Editing a minibinder against a bacterial alcohol dehydrogenase domain

Our target is an alcohol dehydrogenase catalytic domain-containing protein from Bacteria; the sequence shown may be one domain of it.

Target sequence: MPDHSALWLPAKRSSFAVGSNTYTRPQPDEIVVRNRAVAVNPVDRLLPTIGDFVFPWLQYPVVPGSDLAGEVVEVGSKVTRFRVGDRVLGHALGVEKGRSASAEGAFQSFTIVLEHMASPLPAALS

The binder is a minibinder of 63 residues.

Starting design: MRFRLYPVEQVEDLPDDDPEALAEAARQLGYDPDRLELIEEAKAVVRRSGGIADYVIVIDPDD

This is the structural model for those sequences.
């Protein structure tokens, strides 16, 4: 199993804690991104303080975060836009209602992202 | 595995088109200059956030 770490919010009104996570394989319309960089939006860093009011459906422990960049390491059976090795930008849905509390947040090594929520990473310096 | 937290300003100001300047700025921030690709992903995710993000976390699997 690859080394898989996450920034967990263990309970409502708690502090973030680093811990391990289980690697989740993608559903047919999902990709798995090995994250290299993730953005911290104000809503992400405020979750310990106000998350139980703003997101009353959250199940704890949860891995939050939405904006990520990294490399595709696995693709679901119906994925056509990406292949393993592609560099991508993604928008993870982890804190949204009905989503996996552990697999779909950005603040971790490997994140499940819906295919339609990802785009190719633009060319960069060489 | 290492999670490194940076204010977005430290990433946004890094040069895009001068590898030597980027390597020097990366060294000043504590990035390994041999892993400039981590900086490029960081800049890309900051740009996607549209100015909303306060920080970026860089994830270095070799640490």
């Amino acid at each position: 199993m690859p080394d898989h770490s996450a920034l967990w919010l263990p309970a409502k009104r708690s502090s973030f804690a680093v811990g391990s996570n289980t690697y989740t394989r993608p559903q047919p319309d999902e990709i798995v991104v090995r994250n290299r960089a993730v953005a911290v939006n104000p809503v992400d860093r405020l979750l310990p303080t106000i998350g139980d009011f703003v997101f009353p459906w959250l199940q704890y422990p949860v891995v939050p975060g939405s904006d990520l960049a990294g490399e595709v390491v696995e693709v679901g059976s119906k994925v056509t836009r990406f292949r393993v090795g592609d560099r991508v930008l993604g928008h993870a849905l982890g804190v949204e209602k009905g989503r996996s509390a552990s697999a779909e947040g950005a603040f971790q090594s490997f994140t499940i992202v819906l295919e339609h929520m990802a785009s190719p990473l633009p060319a960069a310096l060489s | 595995m290492r999670f490194r937290l940076y204010p977005v300003e430290q990433v946004e100001d890094l040069p895009d088109d001068d590898p030597e300047a980027l390597a020097e700025a990366a060294r000043q921030l504590g990035y390994d200059p041999d892993r400039l690709e981590l900086i490029e992903e960081a800049k890309a995710v900051v740009r996607r956030s549209g100015g909303i993000a306060d920080y970026v976390i860089v994830i270095d699997p070799d640490d």

Let's look at how it sits. The binder's strand 2 pairs, backbone to backbone, with the target strand that runs through R36, V38 and V40. Helix 3 lies alongside, with V45 resting on A37, V38, A39, D67 and L68, while E41 forms a salt bridge with R87 and E37 forms one with R36. At the other end, F3 presses against S5, A6 and L7. Everything here is computed, not measured: the structures are models, and each call on binding reflects how a structure prediction model scored the interface. Each candidate is compared with the baseline, meaning the best design so far.

1. Candidate 1 carries two mutations in helix 3, E41A and R47W. In the starting design, E41 packs against R36, A69 and L121 and forms a salt bridge with R87; R47 has no steady contact. Predicted effect on affinity for the pair: beneficial, so both are carried forward. A41 now touches only R36, and W47 grazes L89. E40 also loses a hydrogen bond to the backbone of L125. On paper that is a net loss of contacts, so they don't explain the gain; perhaps the large aromatic W47 helps beside L89.

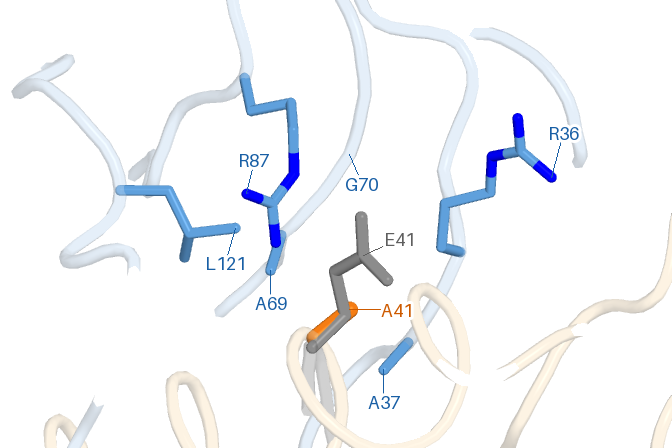
Close-up of E41A, with the old side chain in gray, the new one in orange and target residues including R36, A69, R87 and L121 in blue. Here and below, any dashes link polar atoms that lie close in one sampled model; the text goes by what most predictions agree on, which may be fewer bonds.

2. Candidate 2 combines D17P, E40P, R48M and V56I. D17 sits in a loop, away from the target. E40, in helix 3, now holds a salt bridge with R87; R48 brushes D67, L89 and S119; V56, in strand 2, brushes A37, V38 and A39. Against the target, this variant is predicted to perform far worse than the baseline, which stays. The model finds no placement it trusts, so there are no new contacts to read. A likely contributor is E40P, since proline fits poorly inside a helix and carries no charge for R87, but four mutations came together.

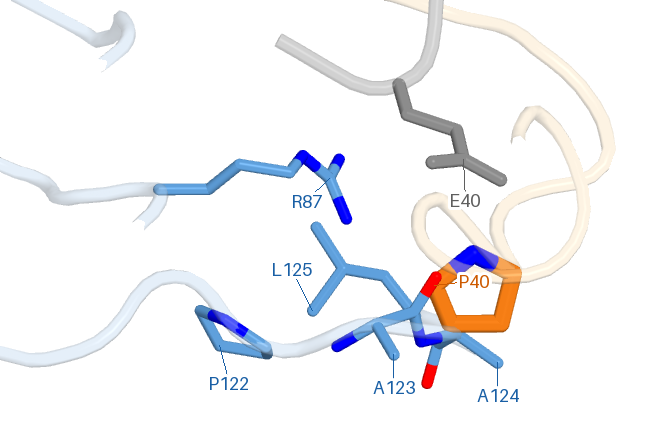
Close-up of E40P, laid onto the earlier design's pose, with target residues R87, P122, A123, A124 and L125.

3. Candidate 3 has E40A and A42L, both in helix 3. E40 is the salt-bridge partner of R87, and A42 lightly touches A37. The pair leaves the binder's predicted hold on the target looser than the baseline's, and neither mutation is kept. A40 rests on L125 and L42 packs more firmly on A37, but A41 loses R36 and A44 loses L121. The likely reason is charge: alanine cannot pair with R87.

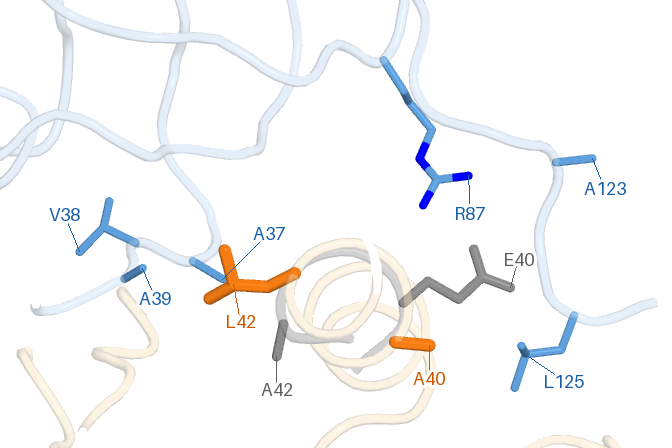
Close-up of E40A and A42L, with target residues including A37, R87 and L125.

4. Candidate 4 brings M1T, R35D and Y55F. M1, at the start of the chain, lightly touches D3, S5 and S109. R35, in the loop before helix 3, touches nothing steadily. Y55, in strand 2, pairs with V40 through the backbone and packs on V40 and R45. The computed affinity, set against the baseline, comes out ahead, and all three mutations are carried forward. T1 now hydrogen-bonds to D3, through its backbone and its side chain, and packs on S5. D35 forms a salt bridge with R36, while F55 keeps Y55's contacts. The new polar and charged contacts probably help, though nothing here separates the three.

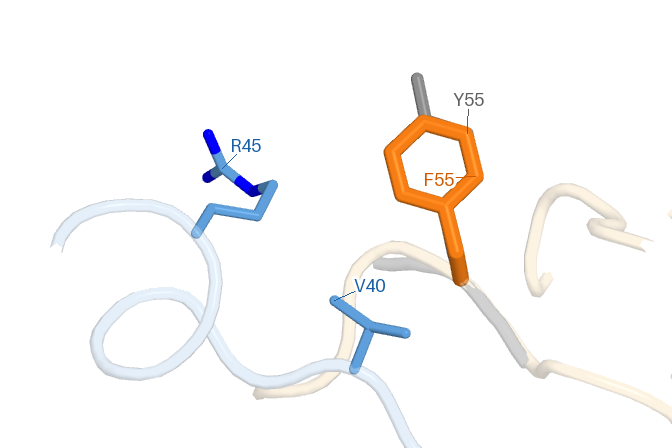
Close-up of Y55F, with target residues V40 and R45.

5. Candidate 5 tests T1M, R48L and F55E. T1 holds D3 and S5 as just described, R48 in helix 3 packs on L89, and F55 pairs with V40 while packing on V40 and R45. This combination is modelled to bind the target more loosely than the baseline, so it is set aside. M1 keeps the backbone hydrogen bond to D3 but not the side-chain one. L48 covers D67 as well as L89. E55 keeps V40 but makes no contact with R45. Elsewhere, L22 loses L125 and W47 loses P122. The lost polar contact at D3 may contribute, but the set doesn't isolate it.

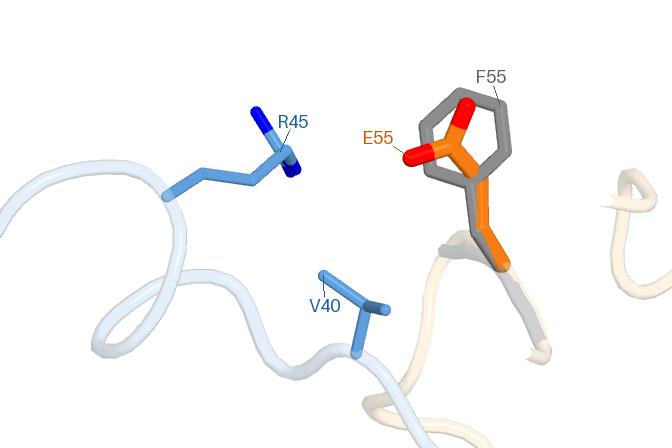
Close-up of F55E, with target residues V40 and R45.

6. Candidate 6 joins E37D, A53F and I57M. E37, in helix 3, bridges to R36 and packs on R87, with the like charge of E71 close by. A53, in the loop before strand 2, grazes A39, V40 and N41. I57, in strand 2, pairs with V38 and packs on V38, V40 and F107. Per the model, the trio very probably impairs recognition of the target, and by a large margin; the baseline stays. D37 bridges to R87 instead of R36, F53 packs harder on its neighbors, and M57 swaps V40 for L7. Meanwhile D54 loses its backbone pairing with V40. The bulk of F53 may disturb that neighboring residue, though this is only an inference.

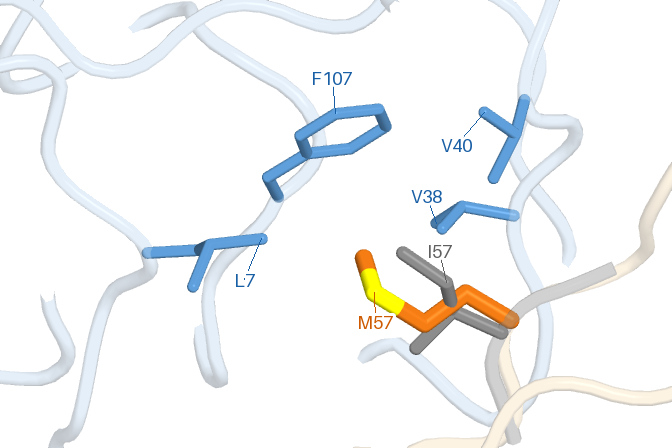
Close-up of I57M, with target residues L7, V38, V40 and F107.

7. Candidate 7 has T1M, L36P, K43R and F55Y. T1 hydrogen-bonds to D3; L36, at the start of helix 3, grazes L125; K43, further along, grazes A124; F55 lies on V40 and R45. Predicted effect on affinity: detrimental, and none of the four is kept. M1 retains only S5, while P36 and R43 have no steady contact. Y55 keeps its pairing with V40 but loses R45. E37 does gain a salt bridge with R87, which evidently isn't enough. Losing the hydrogen bonds to D3 is one plausible cost among several changes.

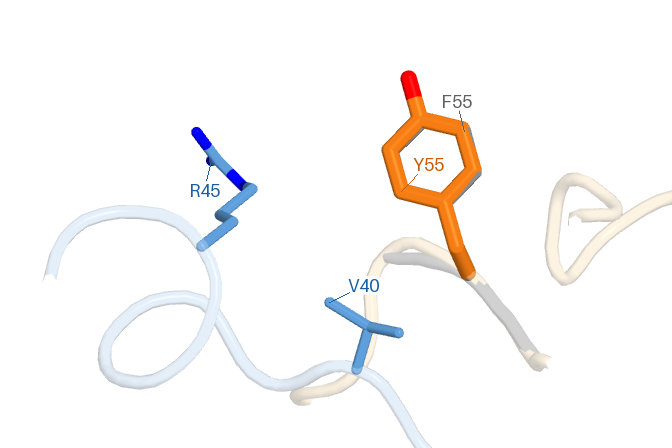
Close-up of F55Y, with target residues V40 and R45.

8. Candidate 8 pairs K43R with V56I. K43 grazes A124, and V56, in strand 2, grazes A37 and V38. Against the target, this variant is predicted to perform on par with the baseline, which therefore remains unchanged. R43 now brushes L125, and I56 brushes V38, A39 and V40. A53 gains N41, while L22 loses L125 and F55 loses R45. Both swaps are conservative, positive for positive and greasy for greasy, which fits the flat result.

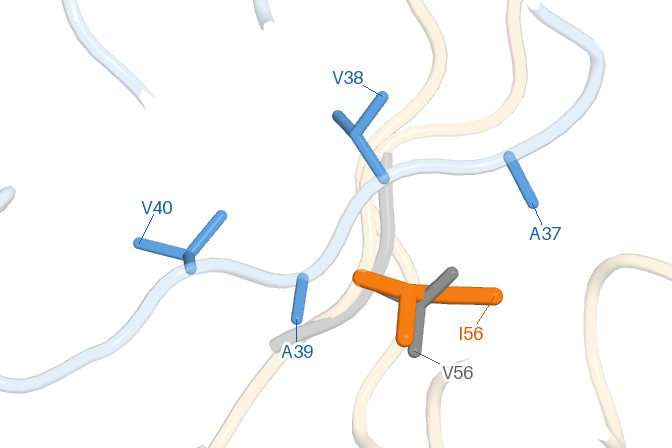
Close-up of V56I, with target residues A37, V38, A39 and V40.

9. Candidate 9 pairs K43R with R48L, both in helix 3. K43 grazes A124; R48 packs on L89. The two leave the binder's predicted hold on the target about as it was, and the baseline again stays. R43 has no steady contact, but L48 reaches both D67 and L89. E37 loses its salt bridge with R36 and also its uneasy closeness to E71. A greasy leucine suits L89, so it may stand in for arginine's packing there.

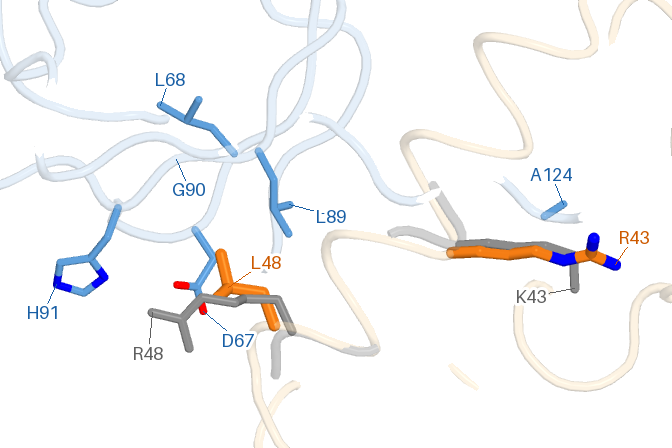
Close-up of R48L and K43R, with target residues including D67, L89 and A124.

10. Candidate 10 combines D13E, K43R, F55E and V56I. D13, in helix 1, has no steady contact. K43 grazes A124, V56 grazes A37 and V38, and F55 pairs with V40 while packing on V40 and R45. The computed affinity comes out ahead of the baseline's, and all four mutations are carried forward. E55 keeps the pairing with V40 and adds a salt bridge with R45. R43 and I56 make only light contacts, and E13 makes none. K43R with V56I was predicted neutral in candidate 8, so the gain seems to need F55E, D13E or both. The opposite charges of E55 and R45 offer the clearest reason.

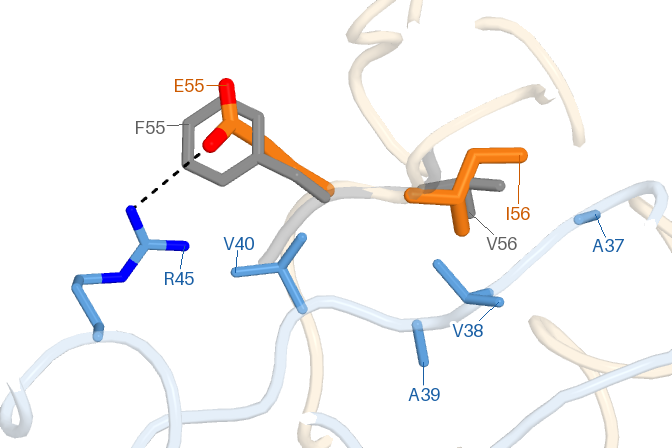
Close-up of F55E and V56I, with target residues A37, V38, A39, V40 and R45.

11. Candidate 11 has T1M and E12R. T1 hydrogen-bonds to D3 and S109 and packs on S5; E12, in helix 1, makes no steady contact. The double mutant is modelled to bind the target more loosely than the baseline, so T1 and E12 stay. M1 packs on D3, S5 and S109, R12 touches nothing, and R48 picks up D67. Methionine's side chain cannot replace threonine's polar contacts, a likely part of the loss.

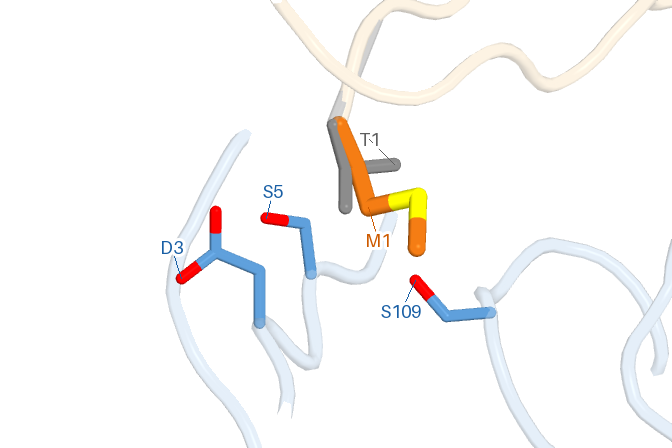
Close-up of T1M, with target residues D3, S5 and S109.

12. Candidate 12 repeats T1M and E12R and adds R48L. T1 again holds D3, S109 and S5, E12 is clear of the target, and R48 packs on L89. Per the model, this trio probably impairs recognition of the target, and the baseline stands. M1 packs on D3 and S5 but loses S109. L48 covers D67 and L89, and R12 still touches nothing. The extra greasy contact at position 48 doesn't appear to offset what the other two cost.

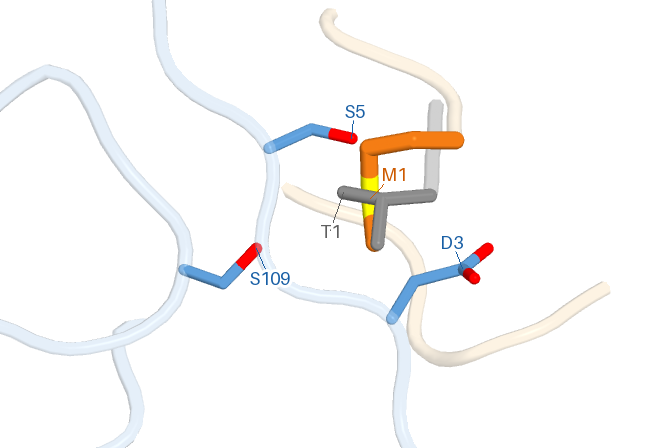
Close-up of T1M, with target residues D3, S5 and S109.

13. Candidate 13 combines T1M, Q28S, Y31L and G51F. T1 has its contacts with D3, S109 and S5. Q28 in helix 2, Y31 in the loop after it and G51 near the end of helix 3 have no steady contact. Predicted effect on affinity: beneficial, and all four are carried forward. M1 now packs on S5 alone, and S28, L31 and F51 still touch nothing. S49 gains a hydrogen bond to D67, while D54 loses a salt bridge with R45. The contacts don't explain the gain, but T1M is evidently tolerable in this company.

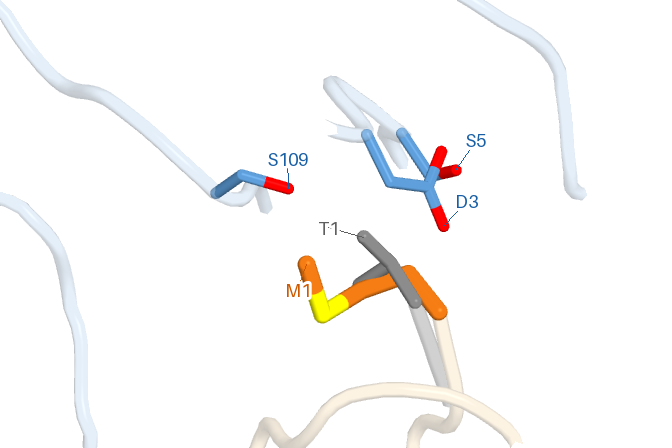
Close-up of T1M, with target residues D3, S5 and S109.

14. Candidate 14 joins E37D, A42D, R48M and E55Y. E37 packs on R87 near E71, A42 grazes A37, and R48 packs on L89, all from helix 3. E55 pairs with V40 and bridges to R45. Against the target, this variant is predicted to perform far worse than the baseline, which stays. No trustworthy placement emerges, so new contacts can't be described. E55Y removes the charge that faces R45, one plausible cost among four mutations.

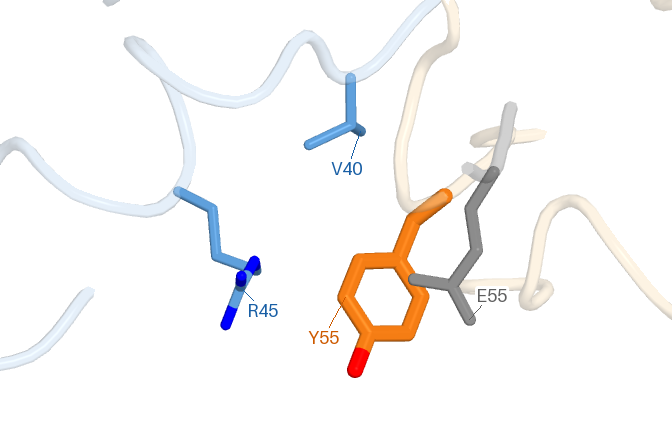
Close-up of E55Y, with target residues V40 and R45.

15. Candidate 15 has E40K, W47R, I52L and E55D. E40 bridges to R87 and packs on L125; W47 packs on L89; I52, at the end of helix 3, packs on P42; E55 pairs with V40 and bridges to R45. Together they leave the predicted hold on the target much looser than the baseline's, and none is kept. K40 retains only L125, R47 loses L89, and L52 merely grazes N41 and P42. D55 keeps its salt bridge. Putting a positive lysine near the positive R87 is probably unfavorable.

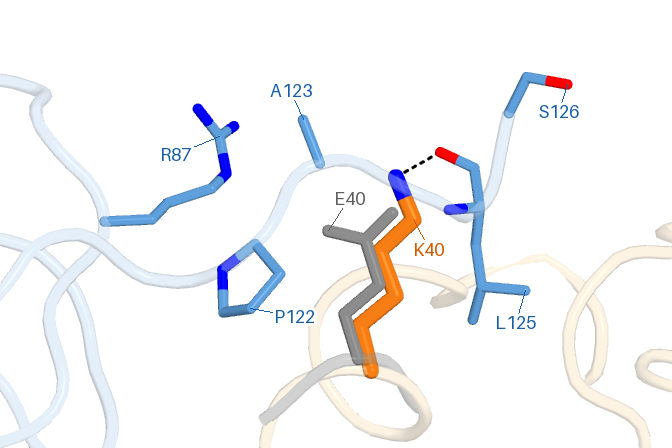
Close-up of E40K, with target residues including R87, A123 and L125.

16. Candidate 16 combines V45I, A53M, I57V and I59T. V45 packs on A37, V38, A39, L68 and A69. A53 grazes A39, V40 and N41. I57 pairs with V38 and packs on V38, V40 and F107; I59 pairs with R36 and packs on V38. The computed affinity comes out far behind the baseline's, and the baseline stays. The model has no reliable placement to offer. I59T swaps a greasy side chain for a smaller, polar one, which may weaken packing, but the four can't be separated.

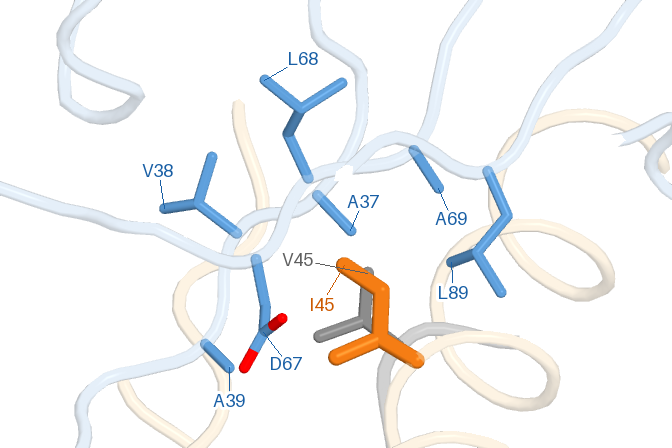
Close-up of V45I, with target residues including A37, V38, A39, L68 and A69.

17. Candidate 17 pairs F3M with I57V. F3, in strand 1, packs on S5, A6, L7, V18 and Q108; I57 pairs with V38 and packs on V38, V40 and F107. This pair is modelled to bind the target more loosely, and neither mutation is kept. M3 holds only L7. V57 keeps the backbone pairing but packs only on F107. M1 gains A6 and Q108, a partial repair. Losing phenylalanine's broad aromatic face and some of isoleucine's bulk probably both matter.

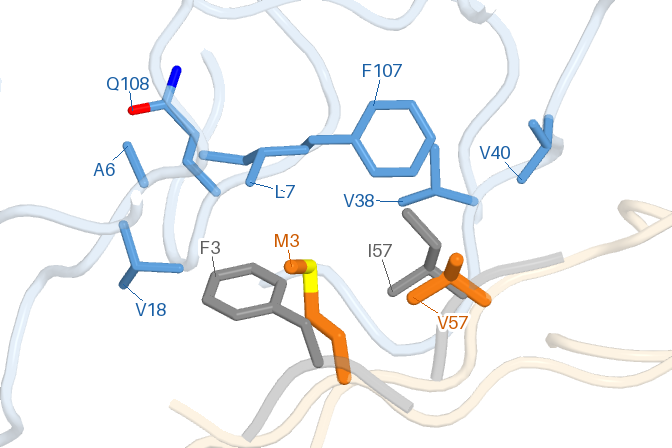
Close-up of I57V and F3M, with target residues including L7, V18, V38, V40 and F107.

18. Candidate 18 has D35N, I52L and A53V. D35 bridges to R36, I52 packs on P42, and A53 grazes A39, V40 and N41. Per the model, the trio probably impairs recognition of the target, and the baseline is unchanged. N35 has no steady contact and L52 only grazes P42, though V53 packs more firmly. E37 picks up a salt bridge with R36 but lets go of R87. Asparagine has no charge to offer R36, a likely part of the loss.

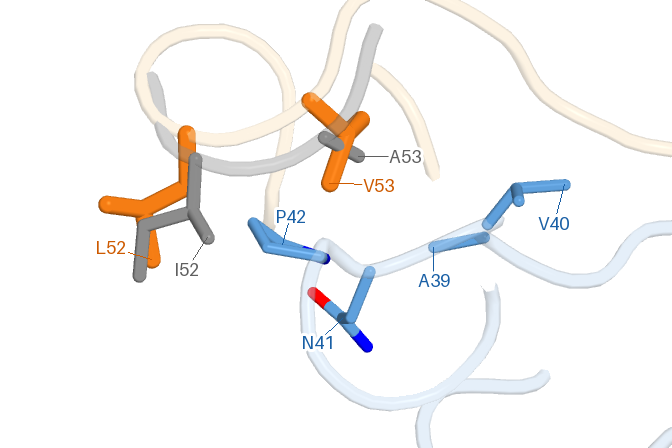
Close-up of A53V and I52L, with target residues A39, V40, N41 and P42.

So the overall best is candidate 13, predicted to bind far better than the starting design, in a pose the model is confident about. It carries D13E, Q28S, Y31L, R35D, E41A, K43R, R47W, G51F, Y55E and V56I, with M1 back as it began.

Final design: MRFRLYPVEQVEELPDDDPEALAEAARSLGLDPDDLELIEAARAVVWRSGFIADEIIVIDPDD

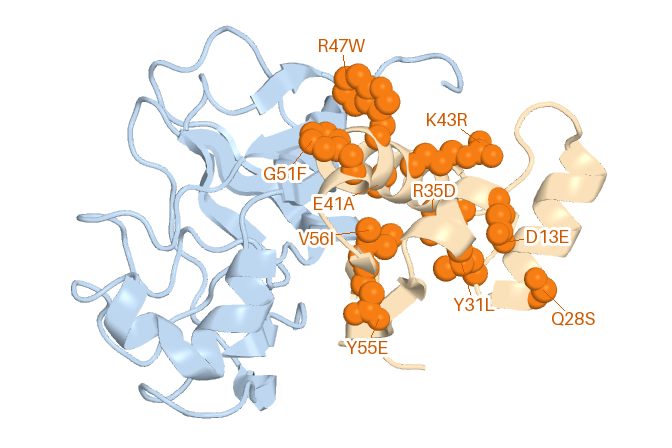
The whole final complex, target in pale blue and binder in pale orange, with side chains that differ from the start as orange spheres.

What does this target want from a binder? The predictions favor negative charge opposite its arginines. Position 40 is the most consistent case: glutamate faces R87, and alanine, lysine and proline all appear in losing sets. Aspartate at 35 suits R36, and glutamate at 55 suits R45, although F55E also appeared in one losing set, where the salt bridge didn't form.

They also favor greasy side chains where the target is greasy: phenylalanine at 3, valine at 45, isoleucine at 52, 57 and 59, and tryptophan at 47 beside L89. Position 48 is more forgiving, since leucine with K43R came out even. Position 1 accepts threonine or methionine, depending on its companions.

What to avoid, on these predictions, is losing the charge at 40 or trimming F3 and I57. Larger residues at 53 look risky too: valine, methionine and phenylalanine all came in losing sets, though never alone. Most mutations here traveled in groups, so treat these as leads to test one at a time.